A small binder facing a site made largely of loops has a chemical problem: it must satisfy exposed backbone amides and carbonyls, which water already solvates well, while covering the nonpolar side chains scattered among them. Here the site belongs to a probable nicotinate-nucleotide adenylyltransferase from Akkermansia, and the minibinder has 80 residues. Every structure and outcome below is a computed prediction, untested at the bench.

The target sequence is: MTVKLCIFGGSFDPVHEGHVCMAEHARKYCGMDRVLFMPCSLSPLKEQAPSVTDDQRCRMIELAVQGLDWAMLDRTDLELPPPSWSWRVAERTAERYPGAELFWLMGKDQWDSLEQWGRWEYLSSLVTFIVYRRGGVPSPRKGVRALFIEGDEPASSTRIRHDLRSGVCPVPHLNRKVEALIRREGLYGTARV

The starting binder is: MRERLRRVLREGKGKGDYQGELRLSSHVLYLRISPNHVSVIVYSALNEDSPSQFAWESLSEEDREAIREVIEEEGFRLLS

Modelled complex:
Amino acid sequence: MTVKLCIFGGSFDPVHEGHVCMAEHARKYCGMDRVLFMPCSLSPLKEQAPSVTDDQRCRMIELAVQGLDWAMLDRTDLELPPPSWSWRVAERTAERYPGAELFWLMGKDQWDSLEQWGRWEYLSSLVTFIVYRRGGVPSPRKGVRALFIEGDEPASSTRIRHDLRSGVCPVPHLNRKVEALIRREGLYGTARV
Amino acid sequence: MRERLRRVLREGKGKGDYQGELRLSSHVLYLRISPNHVSVIVYSALNEDSPSQFAWESLSEEDREAIREVIEEEGFRLLS
Repeated sequence: MTVKLCIFGGSFDPVHEGHVCMAEHARKYCGMDRVLFMPCSLSPLKEQAPSVTDDQRCRMIELAVQGLDWAMLDRTDLELPPPSWSWRVAERTAERYPGAELFWLMGKDQWDSLEQWGRWEYLSSLVTFIVYRRGGVPSPRKGVRALFIEGDEPASSTRIRHDLRSGVCPVPHLNRKVEALIRREGLYGTARV
Repeated sequence: MRERLRRVLREGKGKGDYQGELRLSSHVLYLRISPNHVSVIVYSALNEDSPSQFAWESLSEEDREAIREVIEEEGFRLLS
């Protein structure tokens, strides 16, 4: 039996219940053995200076997936020099898990813009995409392996950061242990407790 | 675009290594400005939380030409 590993890349700033839901759907409906939560470096991707460290985001992921034997933090992207191209992340992951069948979990907006990704055809040769989308008809691409799963309530890290700055407590869609860590360390504009 | 790009480049002049951003309609340009050269990295404008690194060629030919012209006018070499 070939092990099926799903790369789930993102900022995870912070990780939230929508992320875990997407990963759970990939496991349940596409048969993934493991989902690798793979945070990327923040600095070139935000309009504002980062307020958290890579280690803090990694710890939040560990809390969010605690108790899920099919989900884990994977630091492969962070260990690459930024900017870490998706094809390079896929290559390195294949090297670390030889013989595994690799999948790449993404949203519909990423799928619709796949052809703009650097070396996207090469990436397509390394992975099968899992496209998380709101209902409707699957949108396959000729010559690209893809599986389509439905989901239509994505939480947003941007909204969560806004809620945290605004004093909302508890913040909707945020894991309670993750929120506790955020407040204990004074992250995202919260008062340190 | 051209005037905003000039402003970012001028903010980075003389500061050793400087990092700047320029947001376009569909793309975000991340600029690494060194004393003699500029690297441009292209991202999607639509998804800050799940970043997608786009190829340089995802920019229109007009935008690519304009970016190169302004970078060279400001005294830098474009590396992409």

The binder lays a sheet near the target's Pro44, Leu45 and Pro83, while its loop from Asn47 to Ser58 runs past the target's Ser11, Gln110 and Trp117. Each mutant is compared with the template, meaning the best design so far. Mutations are always in the binder, and the residues they touch are the target's.

The first mutation is Ser50 to Leu, at a loop position whose backbone hydrogen-bonds to the target's Gln110. The mutant ranks higher and becomes the template. Leucine keeps that bond and reaches Phe8 and Met22, probably filling a hydrophobic recess that serine leaves empty. Next door, the binder's Asp49 trades a hydrogen bond to the target's Ser157 backbone for one to His19.

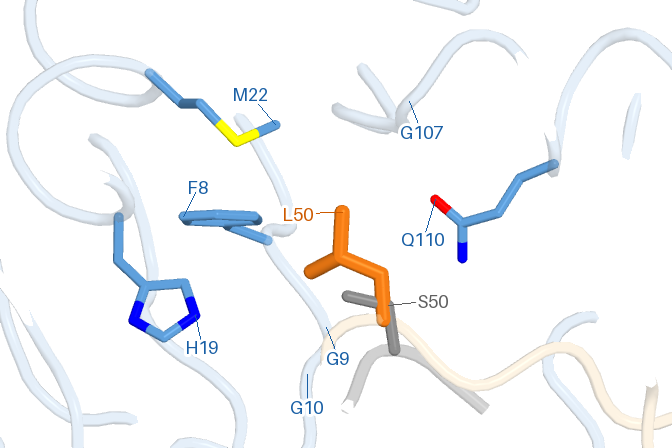
Ser50 to Leu near the target's Phe8, Met22 and Gln110, with the old side chain gray, the new one orange and target residues blue. Here and below, any dashes link polar atoms that lie close in one sampled model; some don't hold up in repeat predictions, and the text doesn't count them.

Gln53 to Asn and Ser58 to Asn come together; the old side chains rest on the target's Trp85 and Gln116, respectively. The modelled interaction gets much weaker, and no reliable binding mode emerges. Either contact may have been disturbed, and the pair cannot tell us which.

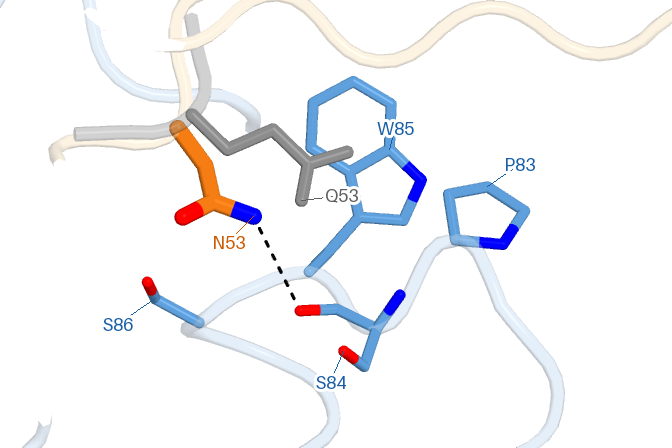
Gln53 to Asn beside the target's Pro83, Ser84, Trp85 and Ser86.

Phe54 to Ile replaces a loop ring that lies against the target's Ser113, Gln116 and Trp117. This mutant ranks lower. Of those partners, isoleucine keeps only Gln116, suggesting that a branched aliphatic group cannot cover the surface that a flat ring spans.

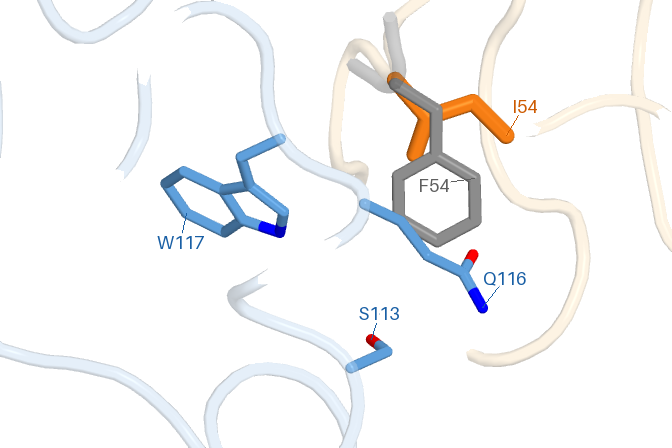
Phe54 to Ile with the target's Ser113, Gln116 and Trp117.

Leu46 to Tyr alters a loop residue with no lasting contact to the target. The ranking is essentially unchanged, so leucine stays. Tyrosine finds no steady partner either, and although the binder's Asn47 now leans on the target's Asp109, that appears to count for little.

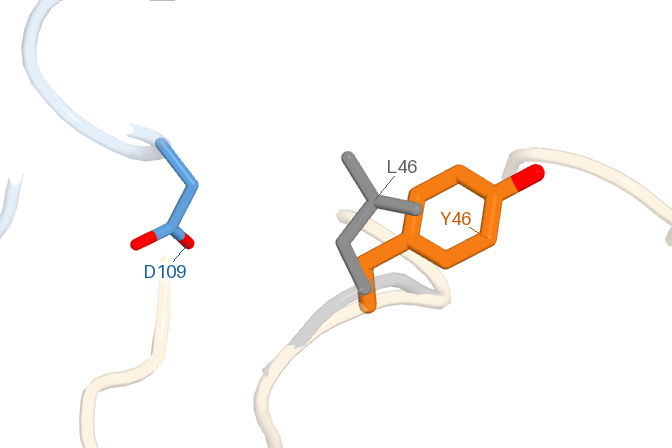
Leu46 to Tyr near the target's Asp109.

Ala55 to Pro changes a loop residue that makes a main-chain hydrogen bond with the backbone of the target's Gln116. The mutant ranks far lower and cannot be placed with confidence. Proline has no amide hydrogen and restricts backbone torsion, so it plausibly removes the bond or bends the loop away.

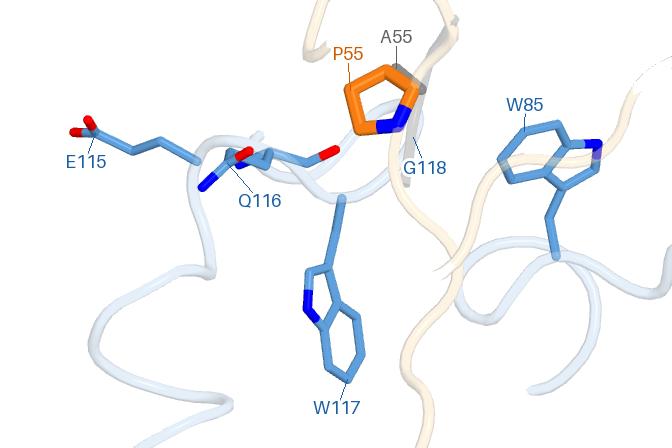
Ala55 to Pro, overlaid on the template's pose, near the target's Gln116, Trp117 and Gly118.

Leu50 to Val shortens the side chain touching the target's Phe8 and Met22. The modelled interaction weakens sharply, leaving no convincing pose. Lost reach is unlikely to be the whole story, because the smaller serine supports a complex. Valine's branching beside the backbone may crowd the loop where it meets the target's Gln110.

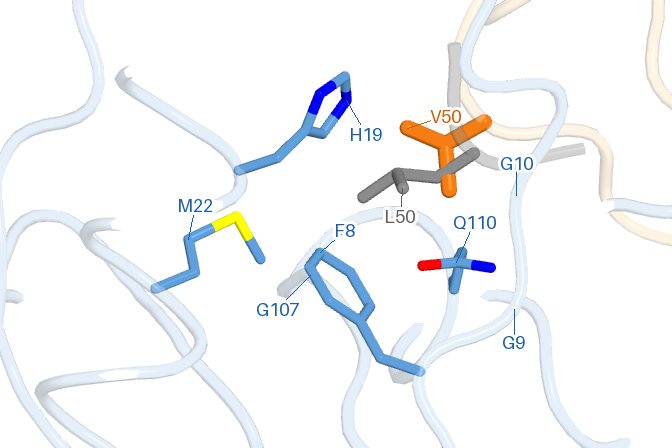
Leu50 to Val among the target's Phe8, His19, Met22 and Gln110.

Ser52 to Gly removes a loop side chain that both touches and hydrogen-bonds to the target's Trp117. It ranks far below the template, with the binder's position uncertain. Glycine gives up the contact and adds flexibility, which may make the loop's bound shape harder to hold.

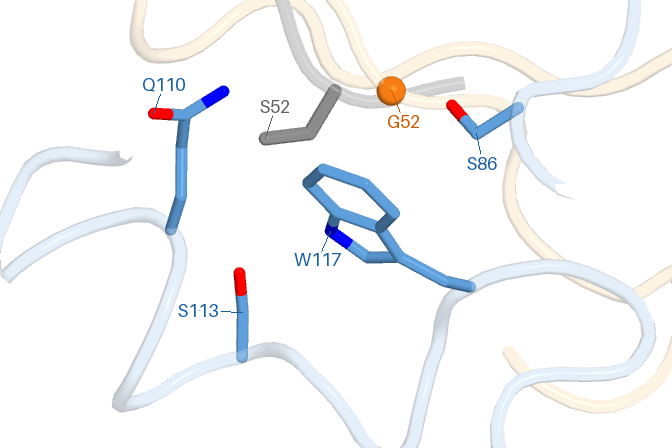
Ser52 to Gly near the target's Gln110, Ser113 and Trp117.

Phe54 to His puts a different ring against the target's Ser113, Gln116 and Trp117. The modelled interaction is much weaker, and no dependable arrangement is found. Imidazole is smaller and more costly to strip of water, so aromaticity alone seems insufficient. Taken with isoleucine, this points to a need for a broad, nonpolar face.

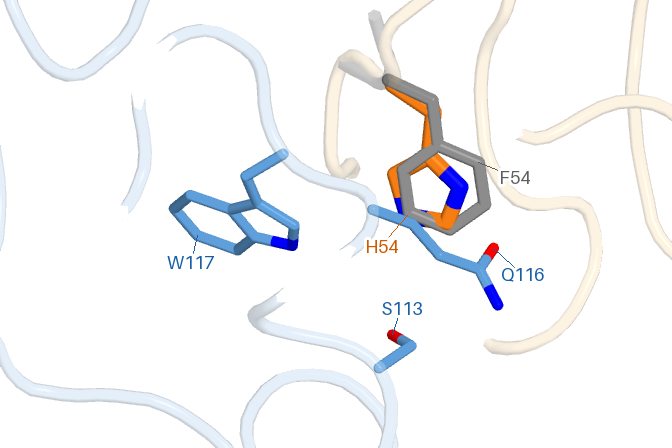
Phe54 to His with the target's Ser113, Gln116 and Trp117.

Glu21 to Phe and Ile41 to Tyr are paired in the sheet. The glutamate, on the first strand, only grazes the target's Leu45, while the isoleucine, on the third, sits against Pro83. The mutant ranks far higher, and both mutations enter the template. Phe21 lies along the target's Lys46 and Glu47, and Tyr41 keeps the Pro83 contact. Rings suit proline and the methylene stretches of long charged residues, and removing an acid near Glu47 could also help, but the credit cannot be divided between the mutations.

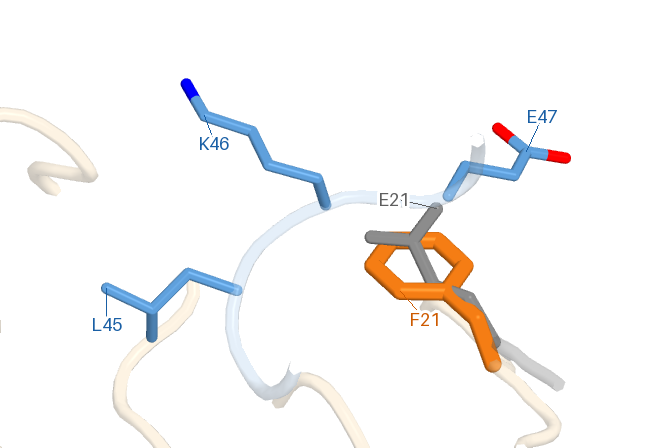
Glu21 to Phe beside the target's Leu45, Lys46 and Glu47.

Gln19 to Asn trims a first-strand residue that just brushes the target's Ser43. The modelled interaction is about as strong as before, and the template keeps glutamine. Asparagine makes no persistent contact, so the original touch probably contributes little.

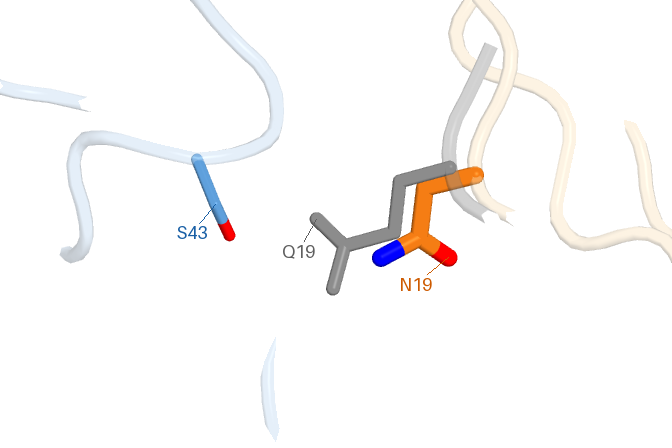
Gln19 to Asn near the target's Ser43.

Ala55 to Thr adds a branched, polar side chain at the backbone link to the target's Gln116. The mutant ranks about level and is not adopted. The main-chain hydrogen bond survives, consistent with this position working through its backbone, which threonine preserves and proline alters.

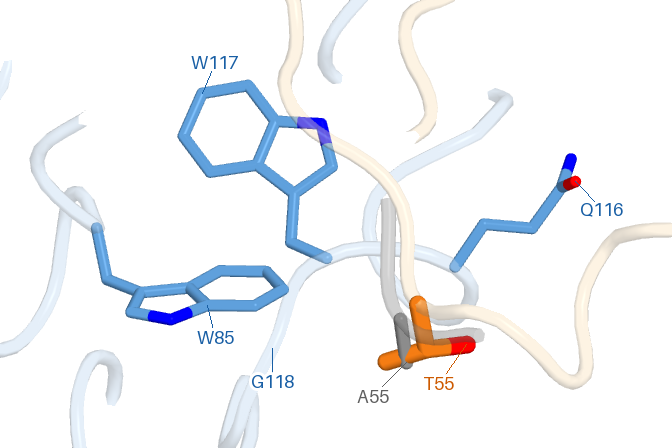
Ala55 to Thr near the target's Trp85, Gln116, Trp117 and Gly118.

Tyr30 to Phe accompanies Pro51 to Asn. The second-strand tyrosine covers the target's Pro44 and Pro83; the loop proline touches Gly10 and Leu45, and its backbone hydrogen-bonds to Gln110. Together they make the modelled interaction much weaker. Phe30 retains only Pro44, and Asn51 moves against Gly9 without the Gln110 bond. The binder's Leu50 also loses the target's Met22, and its Phe54 loses Ser113. That spread suggests a loop shifted by losing proline's rigidity, though the missing tyrosine hydroxyl may contribute.

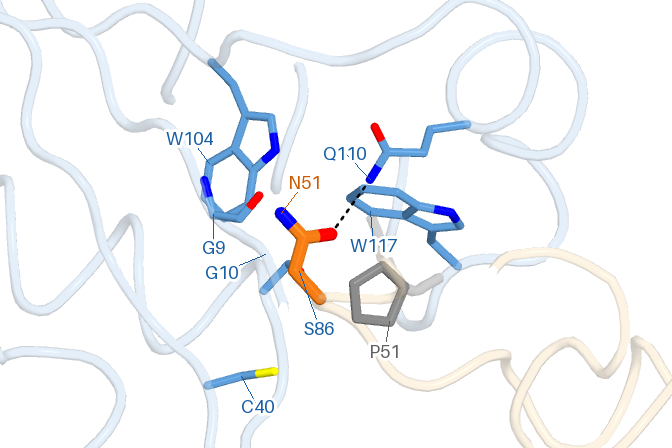
Pro51 to Asn near the target's Gly9, Gly10, Cys40 and Gln110.

Phe21 to Glu and Gln53 to Glu replace residues lying on the target's Lys46 and Glu47, and on Trp85, respectively. The result ranks far lower and has no trustworthy pose. Earlier templates bind in the models with Glu21, which casts some suspicion on Glu53, whose charge may sit too far out to find a partner. Still, neither change is isolated.

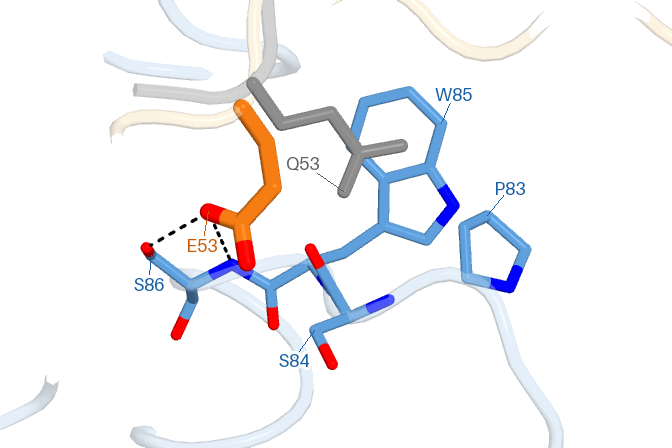
Gln53 to Glu beside the target's Pro83, Ser84, Trp85 and Ser86.

Next come Tyr41 to Phe and Glu48 to His. The tyrosine rests on the target's Pro83, while the loop glutamate forms salt bridges with Lys46 and Arg161, a hydrogen bond to Thr158 and a backbone bond to Ser11. The modelled interaction gets weaker. Phe41 still meets Pro83, but His48 keeps only the backbone bond. Losing a carboxylate between basic residues is the likelier cause, although the paired mutation leaves room for doubt.

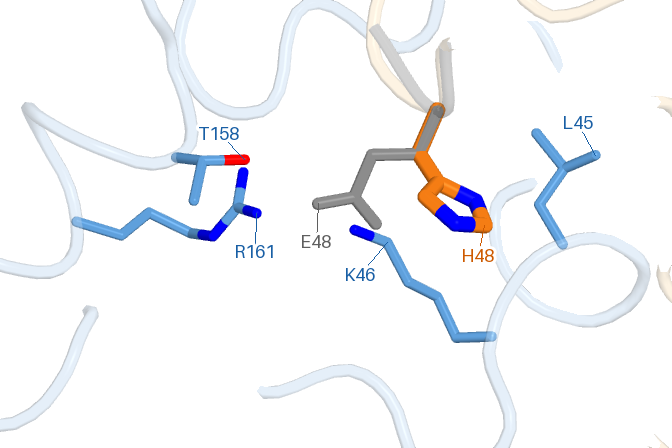
Glu48 to His among the target's Leu45, Lys46, Thr158 and Arg161.

Tyr41 to Arg and Phe54 to Lys exchange the rings on the target's Pro83 and on its Ser113, Gln116 and Trp117 for cations. This mutant ranks much lower, without a credible docked position. Both flexible, charged chains presumably cover these surfaces poorly. The result fits the other mutants at position 54 but does not separate the two sites.

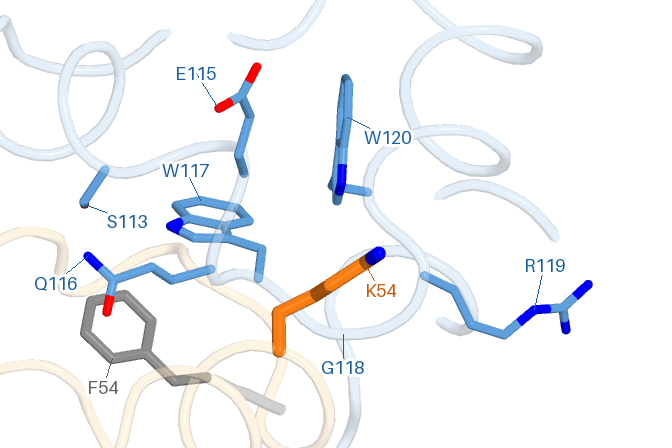
Phe54 to Lys, overlaid on the template's pose, near the target's Ser113, Gln116 and Trp117.

Gln53 to Asp shortens and charges the loop residue resting on the target's Trp85. The modelled interaction gets stronger, and this becomes the template. Aspartate keeps Trp85, hydrogen-bonds to both the side chain and backbone of Ser86, and pairs its own backbone with that of Gly118. The binder's Tyr41 now reaches Trp85 too, while its Ser52 loses the hydrogen bond to Trp117. A short carboxylate seems well placed for the donors of Ser86. Asparagine lacks the charge and glutamate is longer, but each appears only with another mutation, so that comparison is tentative.

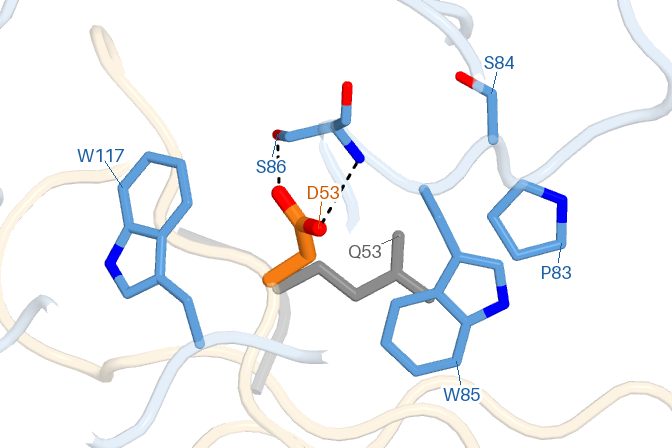
Gln53 to Asp with the target's Trp85, Ser86 and Trp117.

Ala55 to Ser adds a hydroxyl beside the backbone bond to the target's Gln116. The ranking hardly moves, and alanine is retained. Serine keeps that bond and adds another to the Gln116 backbone. The binder's Ser52 regains its bond to the target's Trp117, while its Glu48 loses the salt bridge to Arg161. These changes may offset one another, or the new bonds may simply replace ones made to water.

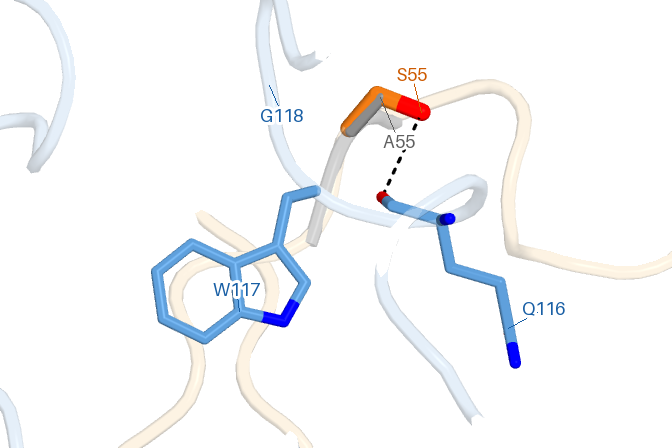
Ala55 to Ser near the target's Gln116, Trp117 and Gly118.

The best design overall carries Glu21 to Phe, Ile41 to Tyr, Ser50 to Leu and Gln53 to Asp. It ranks far above the start and has a confidently predicted interface, in which Phe21 now lies on the target's Pro44.

Its sequence is: MRERLRRVLREGKGKGDYQGFLRLSSHVLYLRISPNHVSVYVYSALNEDLPSDFAWESLSEEDREAIREVIEEEGFRLLS

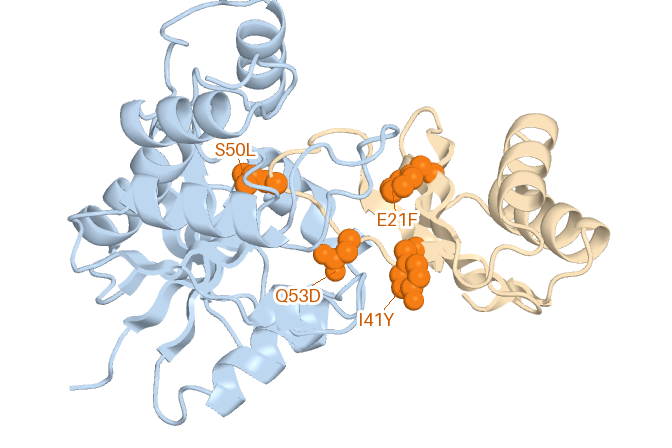
The final complex, with the target pale blue, the binder pale orange and side chains that differ from the start as orange spheres.

For this target, the predictions favor a binder whose loop carries much of the interface. They favor leucine at position 50 for the target's Phe8 and Met22, aspartate at 53 for Ser86, and phenylalanine at 54 across Ser113, Gln116 and Trp117. Serine at 52 is worth keeping against Trp117, as, less certainly, are proline at 51 and glutamate at 48 facing Thr158 and Arg161. Position 55 needs a backbone free to bond with Gln116, and accepts alanine, serine or threonine. On the sheet, the models prefer aromatic residues over the target's Pro44, Pro83 and Trp85, with the binder's Phe21 and Tyr41 supported as a pair. Positions 19 and 46 offer little in the substitutions tried. What the predictions disfavor is valine at 50, glycine at 52, a smaller or more polar replacement for the ring at 54, and proline at 55.